A binder for this site has to solve two chemical problems at once: covering the leucine, isoleucine and tyrosine side chains of a largely helical surface, and satisfying the glutamate, lysine and asparagines that lie among them. The target is a putative two-component response regulator from Parachlamydiaceae, possibly just one domain of it, and the binder is a 125-residue nanobody, numbered sequentially. All structures here are models, so every effect on binding is a prediction, not a measurement.

Target sequence: MNEPKEVLIVEDNEDNSLLAEKILNYYGFKTVVMAHGHSALEYCESHRPDLILMDLSLPDMDGMELTRLLRKKTNYQTVPIIALTAHAMRGIQEYSQEAGLNEFLTKPFLPNDLIDLVRKYLQ

Starting nanobody: EVQLVESGGGLVQPGGSLRLSCAASGVTLPVLATGWFRQAPGKGREFVATHYNLRFSPRTNYADSVKGRFTISRDNAGNSVYLQMNSLRAEDTAVYYCLFELLDPSRPIQLYDYWGQGTQVTVSS

Backbone model:
Amino acid sequence: MNEPKEVLIVEDNEDNSLLAEKILNYYGFKTVVMAHGHSALEYCESHRPDLILMDLSLPDMDGMELTRLLRKKTNYQTVPIIALTAHAMRGIQEYSQEAGLNEFLTKPFLPNDLIDLVRKYLQ
Amino acid sequence: EVQLVESGGGLVQPGGSLRLSCAASGVTLPVLATGWFRQAPGKGREFVATHYNLRFSPRTNYADSVKGRFTISRDNAGNSVYLQMNSLRAEDTAVYYCLFELLDPSRPIQLYDYWGQGTQVTVSS
């Protein structure tokens, strides 16, 4: 029996998180949504998602800082983290590598691009 | 071509029940949500119920006016959606339309709403 891979979605906008949930569930991934960086950290204290999909613009902290905090956890050094961002310019690739992000997608993005990245890191 | 066909409408007394069906054909894109709307004479379309296609955590939403009386469901293939309507009232009289929300995965987030032709529900004593 194959259990579905779990994607943690960290996104404060309910329409965006529901849309991501609908897409990921359709393509066979289980989802959990956290609206704040601190609630995501709390979830990760007792759970380990297979991949984290993260908006960098969270209401309570920078998504880059959330990534750094997660990478300090013993069992989160290898969990794939993909960032969603509206800000493709300003050295984002260098910052993302320093924070420990595996990939980023600039908005607007194709649903196929999201799914291809998720499959890349979970296969 | 996407085609949605509603059925199961009719005339019913207050307190009665009806089960609406909506069968979809020609669907070649992912269906992210399905739902029911209704339109009474002289009014705009009103939300009734939504079924979000969350495979591992199905989620439904209902208008306040129908909560506890109406239940949305769909078949395993996702090509049919149903609305069980219990404890019907005169104010439920309307044309009921099913809705399929499709995603084009090859375009930046773009959702397509497809509507059926409608089925009449009349609740009268």
């Amino acid at each position: 029996m194959n259990e579905p891979k779990e994607v943690l979605i960290v996104e404060d906008n309910e329409d965006n998180s529901l849309l991501a949930e609908k897409i990921l569930n359709y393509y066979g991934f289980k989802t959990v949504v956290m609206a704040h960086g601190h609630s995501a950290l709390e979830y990760c204290e007792s759970h380990r998602p297979d991949l984290i999909l993260m908006d960098l613009s969270l209401p309570d902290m920078d998504g880059m800082e959330l990534t750094r905090l997660l990478r300090k956890k013993t069992n989160y050094q290898t969990v794939p983290i993909i960032a969603l961002t509206a800000h493709a310019m300003r050295g984002i690739q260098e910052y993302s590598q320093e924070a420990g992000l595996n990939e980023f997608l600039t908005k607007p993005f194709l649903p196929n691009d999201l799914i291809d990245l998720v499959r890349k890191y979970l296969q | 071509e996407v085609q949605l066909v509603e059925s199961g409408g009719g005339l019913v007394q207050p307190g009665g029940s009806l089960r609406l069906s909506c069968a979809a054909s020609g669907v070649t894109l992912p269906v992210l949500a399905t739902g029911w709307f209704r339109q009474a004479p002289g009014k705009g379309r009103e939300f009734v119920a939504t079924h979000y296609n969350l495979r591992f955590s199905p989620r439904t939403n209902y208008a306040d006016s129908v909560k506890g009386r109406f239940t949305i469901s769909r078949d395993n293939a996702g090509n049919s959606v149903y609305l069980q309507m219990n404890s019907l009232r005169a104010e439920d009289t309307a044309v009921y339309y099913c809705l399929f929300e499709l995603l084009d995965p090859s375009r930046p987030i773009q959702l397509y709403d497809y509507w059926g032709q409608g089925t009449q529900v009349t609740v009268s004593s």

Initially, CDR1 rests P30 on target Y26 and L32 on target K22. In CDR2, Y52 meets target L18, L54 lies across target E21, K22 and N25, and F56 covers a patch formed by target P4, N25, G28, F29 and K30. Salt bridges join binder R59 to target E21 and binder E101 to target K22, while CDR3 reaches target L19, I23 and L110 to N112. Each step makes several swaps in the parent, the best design so far.

Step 1, P30->G + L32->V + F56->P + E101->F, is predicted to weaken binding. No reliable pose emerges. The swaps shrink the side chains facing target Y26, K22 and the P4 patch, and remove the charge partner of K22, so no single loss can be blamed.

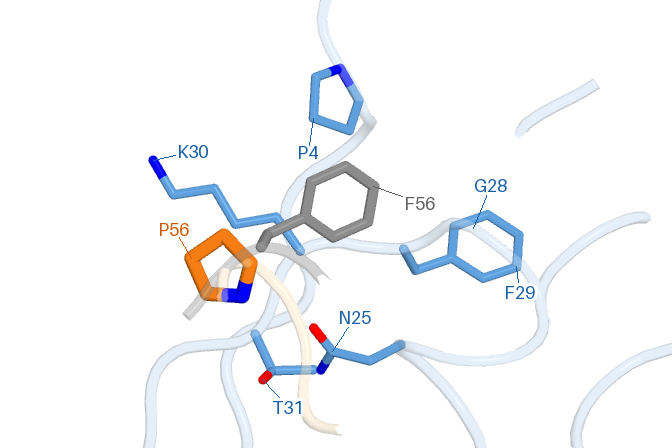
F56->P overlaid on the parent's pose near target P4, N25 and G28 to T31, with the old side chain gray, the new one orange and target residues blue. These views use one predicted model apiece and draw its polar contacts as dashes; some don't hold up in repeat predictions, and the text doesn't count them.

Step 2, Y52->I + F56->P, is predicted to strengthen binding, and becomes the parent. In CDR2, I52 keeps target L18 and adds K22, whose long aliphatic stem suits a hydrocarbon neighbor. P56 makes no lasting contact, but binder R55 now reaches target P4 and gains a hydrogen bond to the N25 backbone. Binder L32 picks up target I23, while binder L54 leaves K22. These gains may offset the missing ring.

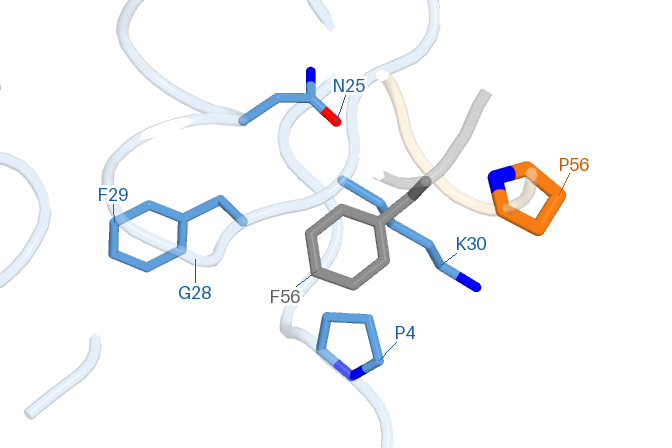
F56->P beside target P4, N25, G28, F29 and K30.

Step 3, L32->I + I52->Y + S57->N, is predicted to weaken binding sharply. The model cannot place this variant with confidence. Binder positions 32 and 52 both touched target K22, and reshaping them together may disturb that packing. S57, in CDR2, had no steady contact to lose.

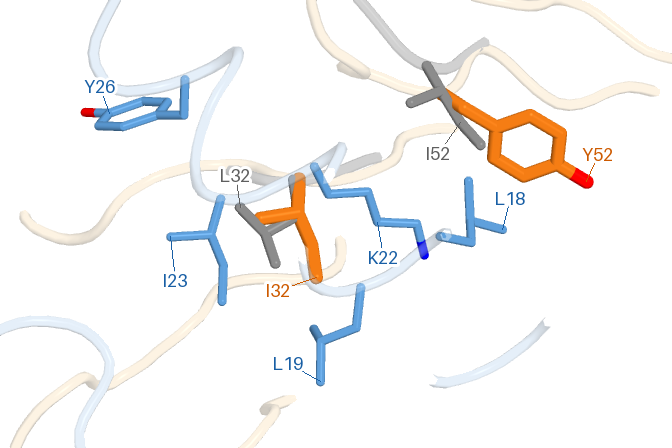
L32->I and I52->Y overlaid on the parent's pose near target L18, L19, K22, I23 and Y26.

Step 4, R55->S + P108->W, brings a large predicted loss of binding. Binder R55 lay against target P4, G28 and K30 and hydrogen-bonded to the backbone of N25 and F29, a span serine cannot match. In CDR3, a bulky indole replaces the proline on target L110. Either could explain the lack of a settled pose.

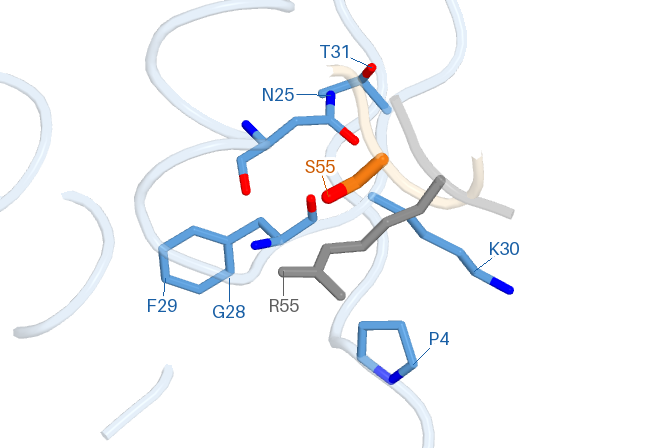
R55->S overlaid on the parent's pose near target P4, N25 and G28 to T31.

Step 5, P56->F + S57->N, is predicted to weaken binding. F56 again covers target P4 and G28 to K30, with a backbone hydrogen bond to N25, which binder N57 only grazes. Binder L54 regains target K22, but L32 and R55 give up their gains from step 2. The ring and the arginine seem to compete for one patch, so filling it with the ring need not be a net gain.

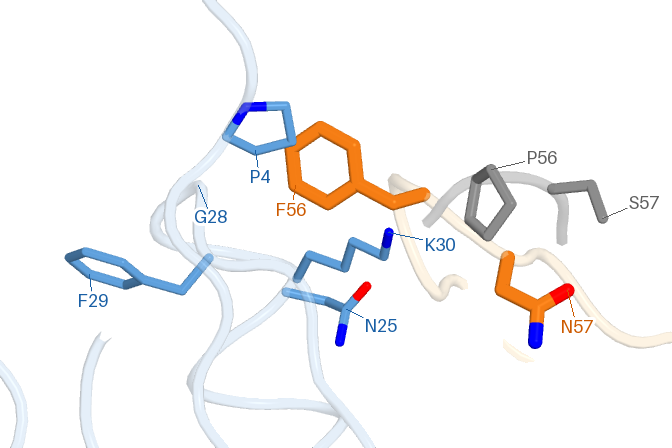
P56->F and S57->N beside target P4, N25, G28, F29 and K30.

With step 6, I52->Y + R59->V + R107->W, predicted binding weakens greatly. There is no dependable pose. Valine cannot keep the salt bridge from binder R59 to target E21, a plausible cost. However, the side chain on target L18 and K22 also grows, and tryptophan replaces a CDR3 arginine that only skimmed target L110 and P111.

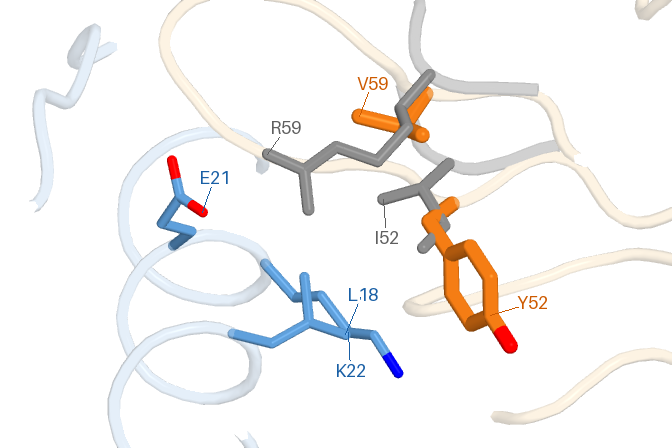
I52->Y and R59->V overlaid on the parent's pose near target L18, E21 and K22.

Step 7, L32->I + P56->F + P108->N, is predicted to strengthen binding, and is carried forward. The pose shifts. I32 keeps target K22 and trades I23 for Y26, which binder L103 also reaches. F56 takes the P4 patch from binder R55, and N108 merely brushes target N112 where proline lay on L110. The same ring returned in step 5, so its value appears to depend on the accompanying swaps.

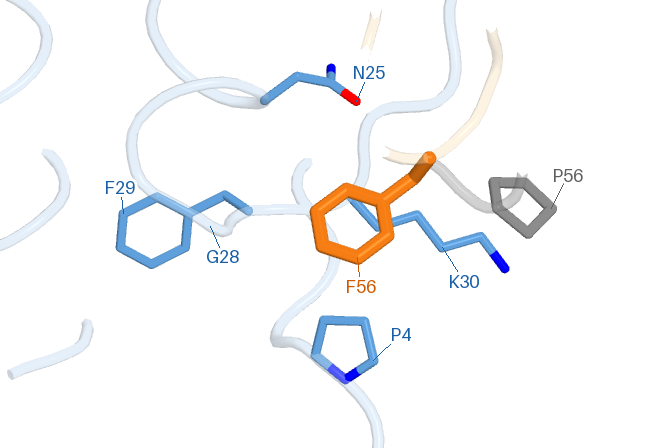
P56->F beside target P4, N25, G28, F29 and K30.

Step 8, L54->I + R59->L + R107->A + I109->T, is predicted to weaken binding greatly. No convincing pose is found. In CDR3, I109 packed against target Y27, P111 and N112, and threonine offers those rings less hydrocarbon. The variant also removes the salt bridge to target E21, alters the branching of binder L54, and shortens binder R107, which made a backbone hydrogen bond to target N112.

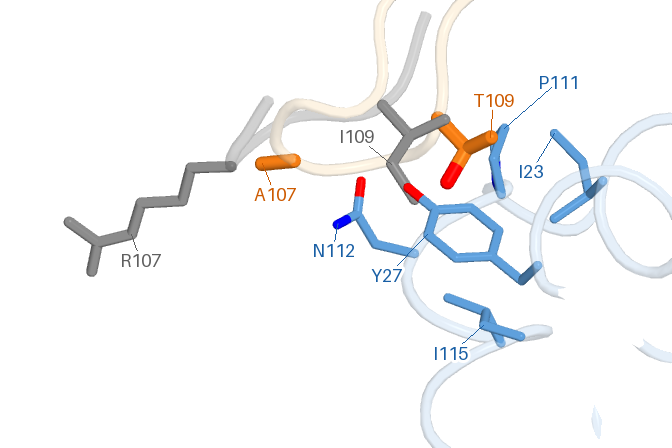
I109->T and R107->A overlaid on the parent's pose near target I23, Y27, P111, N112 and I115.

For step 9, F56->Y + E101->R, the prediction is much weaker binding. The complex has no trustworthy pose. Arginine puts a positive charge where binder E101 paired with target K22, making repulsion a likely cause. The hydroxyl added to the ring on the P4 patch may also contribute.

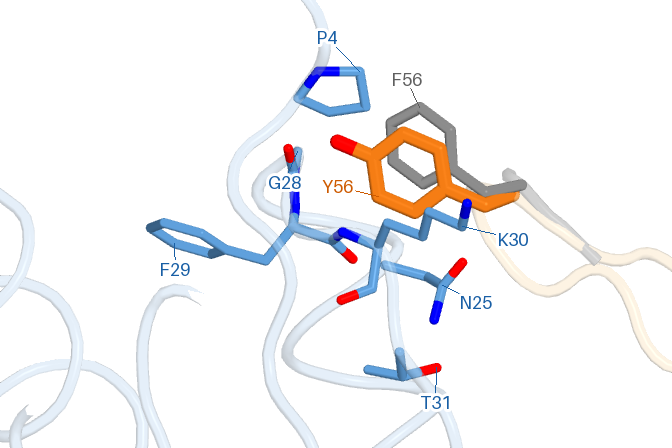
F56->Y overlaid on the parent's pose near target P4, N25 and G28 to T31.

Step 10, L54->G + F56->I + L103->Q + P105->S, is predicted to weaken binding severely. Its placement is unresolved. CDR2 loses the leucine across target E21, K22 and N25 and the flat ring on the P4 patch, while both CDR3 residues resting on target Y26 turn polar. Much of the nonpolar contact probably goes with them.

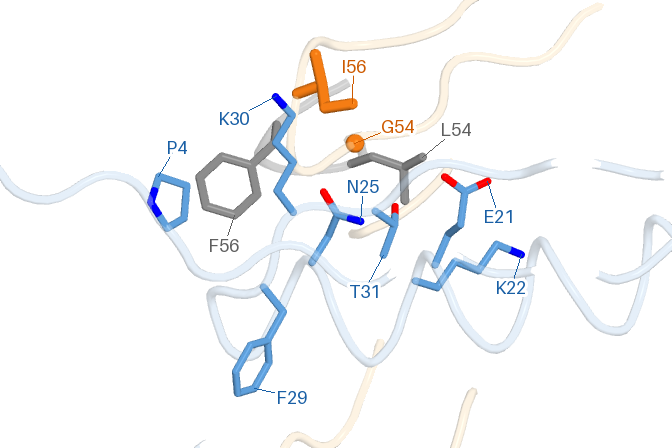
F56->I and L54->G overlaid on the parent's pose near target P4, E21, K22, N25 and F29 to T31.

Step 11, L54->Y + F56->W + I109->L, gives far weaker predicted binding. The pose is uncertain. Larger rings may crowd target N25, which both CDR2 residues touched, and leucine changes the shape presented to target Y27 and P111. Extra hydrophobic bulk is useful only where there is room.

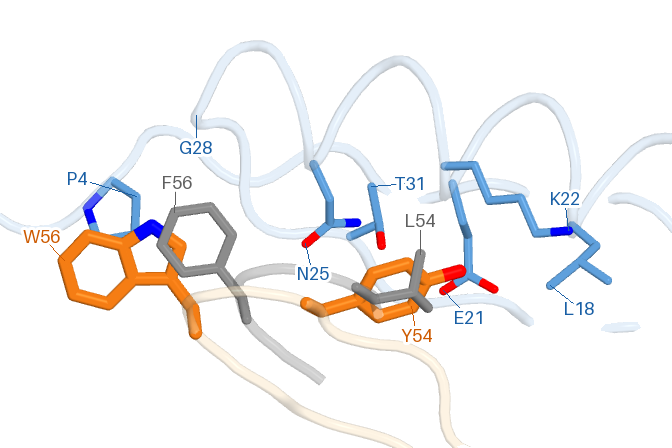
F56->W and L54->Y near target P4, L18, E21, K22, N25, G28 and T31.

Step 12, I52->Y + S57->N + P105->T + R107->E, is predicted to strengthen binding, and this variant is the new parent. Y52 keeps target L18 and K22. N57 hydrogen-bonds to target E21, where serine only grazed N25 and T31, and T105 extends from target Y26 to Y27. E107 loses the backbone hydrogen bond to target N112, and binder L54 leaves N25. The new partner for E21 and the wider tyrosine contact may outweigh those losses. Notice that I32, Y52 and N57 also appeared together in step 3, with the opposite outcome, when position 56 was proline and CDR3 was unchanged.

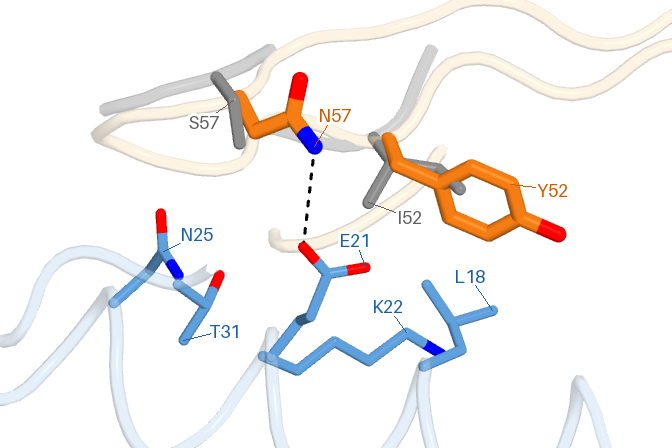
I52->Y and S57->N beside target L18, E21, K22, N25 and T31.

Step 13, Y52->R + T105->M + N108->L, is predicted to weaken binding markedly. The model settles on no pose. Arginine brings positive charge to a position touching target L18 and K22, and methionine may be too long for the place threonine held against target Y26 and Y27. Binder N108 had little contact to lose.

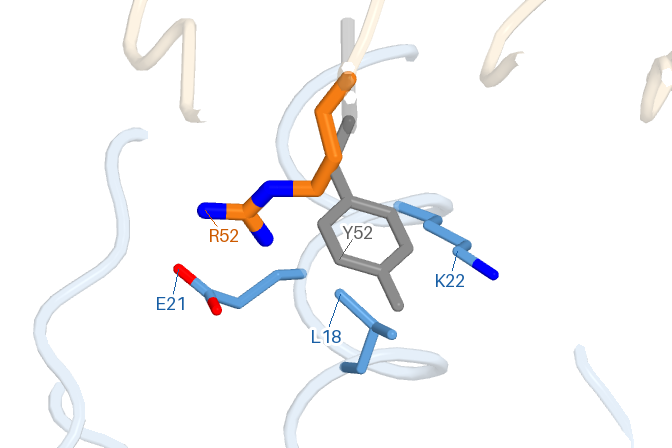
Y52->R overlaid on the parent's pose near target L18, E21 and K22.

After step 14, P30->W + I32->W + F56->K + R59->V, predicted binding falls steeply. No firm pose remains. Two indoles replace compact CDR1 residues on target Y26 and K22, a lysine replaces the ring beside target K30, and the salt bridge to target E21 is removed. Crowding and poor charge matching are both plausible.

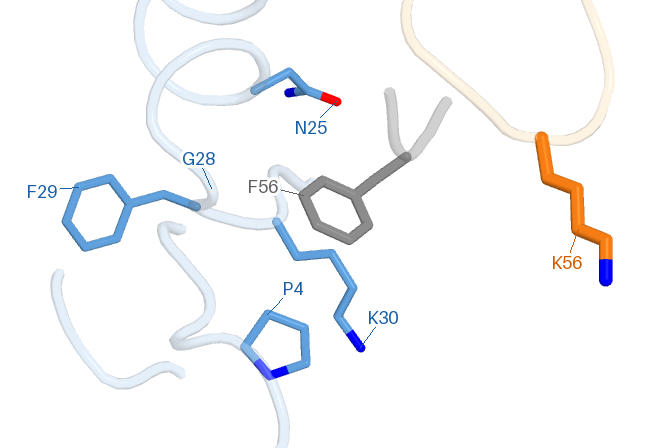
F56->K overlaid on the parent's pose near target P4, N25, G28, F29 and K30.

Step 15, P30->G + Y52->K + L54->H + L103->M, is predicted to weaken binding substantially. The pose is again unreliable. Lysine at binder position 52, like arginine earlier, may be repelled by target K22. Histidine adds polarity over target E21 and K22, and both the other swaps alter contacts with target Y26.

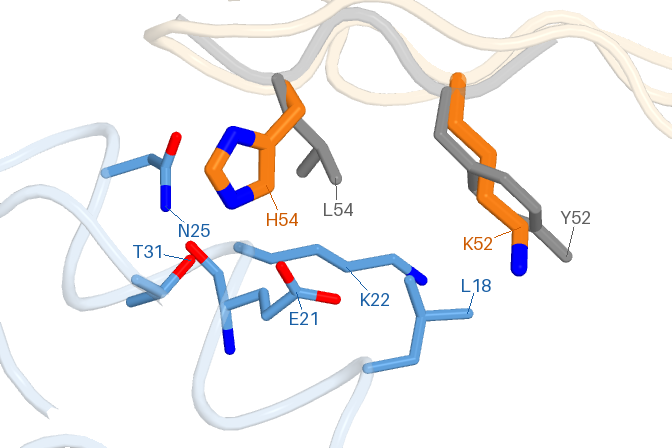
L54->H and Y52->K overlaid on the parent's pose near target L18, E21, K22, N25 and T31.

Step 16, R55->G + F56->M, leads to much weaker predicted binding. It yields no credible pose. Both original residues packed on target N25 and made backbone hydrogen bonds to it. Glycine and methionine are more flexible and may loosen this part of CDR2, and unlike in step 2, no arginine remains to take over the patch.

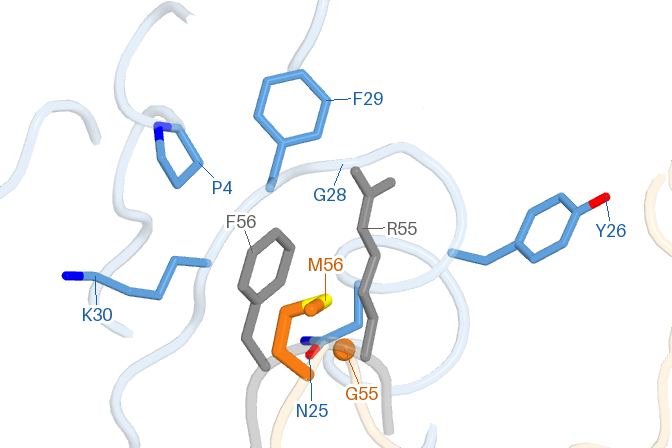
F56->M and R55->G overlaid on the parent's pose near target P4, N25, Y26 and G28 to K30.

Step 17, Y52->L + R55->F + F56->L + E101->F, is predicted to weaken binding heavily. The variant cannot be placed reliably. It reshapes the CDR2 contacts with target L18, N25 and the P4 patch, and removes the salt bridge to target K22. Hydrophobic side chains presumably cannot stand in for that charge pair.

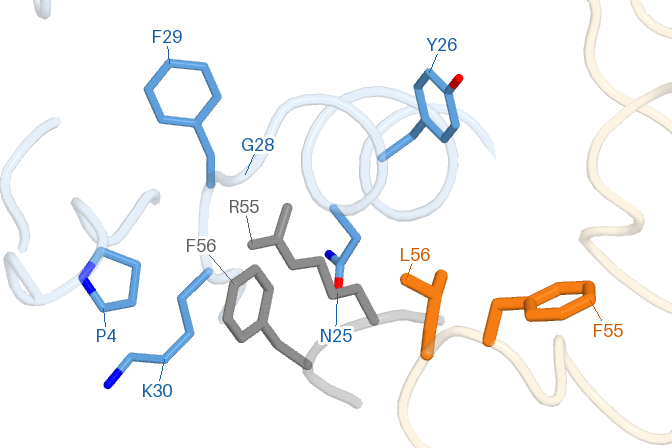
F56->L and R55->F overlaid on the parent's pose near target P4, N25, Y26 and G28 to K30.

The best design overall comes from step 12. It differs from the start by L32->I + S57->N + P105->T + R107->E + P108->N, with Y52 and F56 restored along the way. Its predicted binding is far stronger than the start's, although the modeled interface is only moderately confident.

Final nanobody: EVQLVESGGGLVQPGGSLRLSCAASGVTLPVIATGWFRQAPGKGREFVATHYNLRFNPRTNYADSVKGRFTISRDNAGNSVYLQMNSLRAEDTAVYYCLFELLDTSENIQLYDYWGQGTQVTVSS

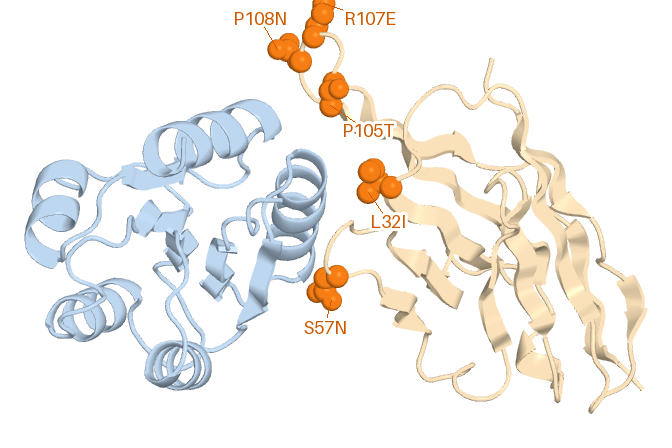
The whole final complex, with the target pale blue, the binder pale orange and side chains that differ from the start as orange spheres.

What does this target want? Since no swap was tested alone, the preferences are inferences. The predictions favor complementary charges at the helix: binder R59, joined by the amide of N57, for target E21, and binder E101 for target K22. They favor uncharged packing around these pairs, with I32 on target K22, tyrosine or isoleucine at 52 on target L18 and K22, and L54 across target E21 and K22. Binder R55 and F56 hold target N25 and the P4 patch, although proline serves at 56 in one background where R55 covers the patch. Target Y26 and Y27 suit modestly sized side chains, supplied by binder P30, L103, T105 and I109, with I109 also reaching target I23, P111 and N112.

The predictions disfavor variants that remove either salt bridge, put positive charge at binder 52 or 101, replace L54 or R55, or bring tryptophan into the interface. They also favor judging swaps in combination, because the same residues fare differently as their neighbors change.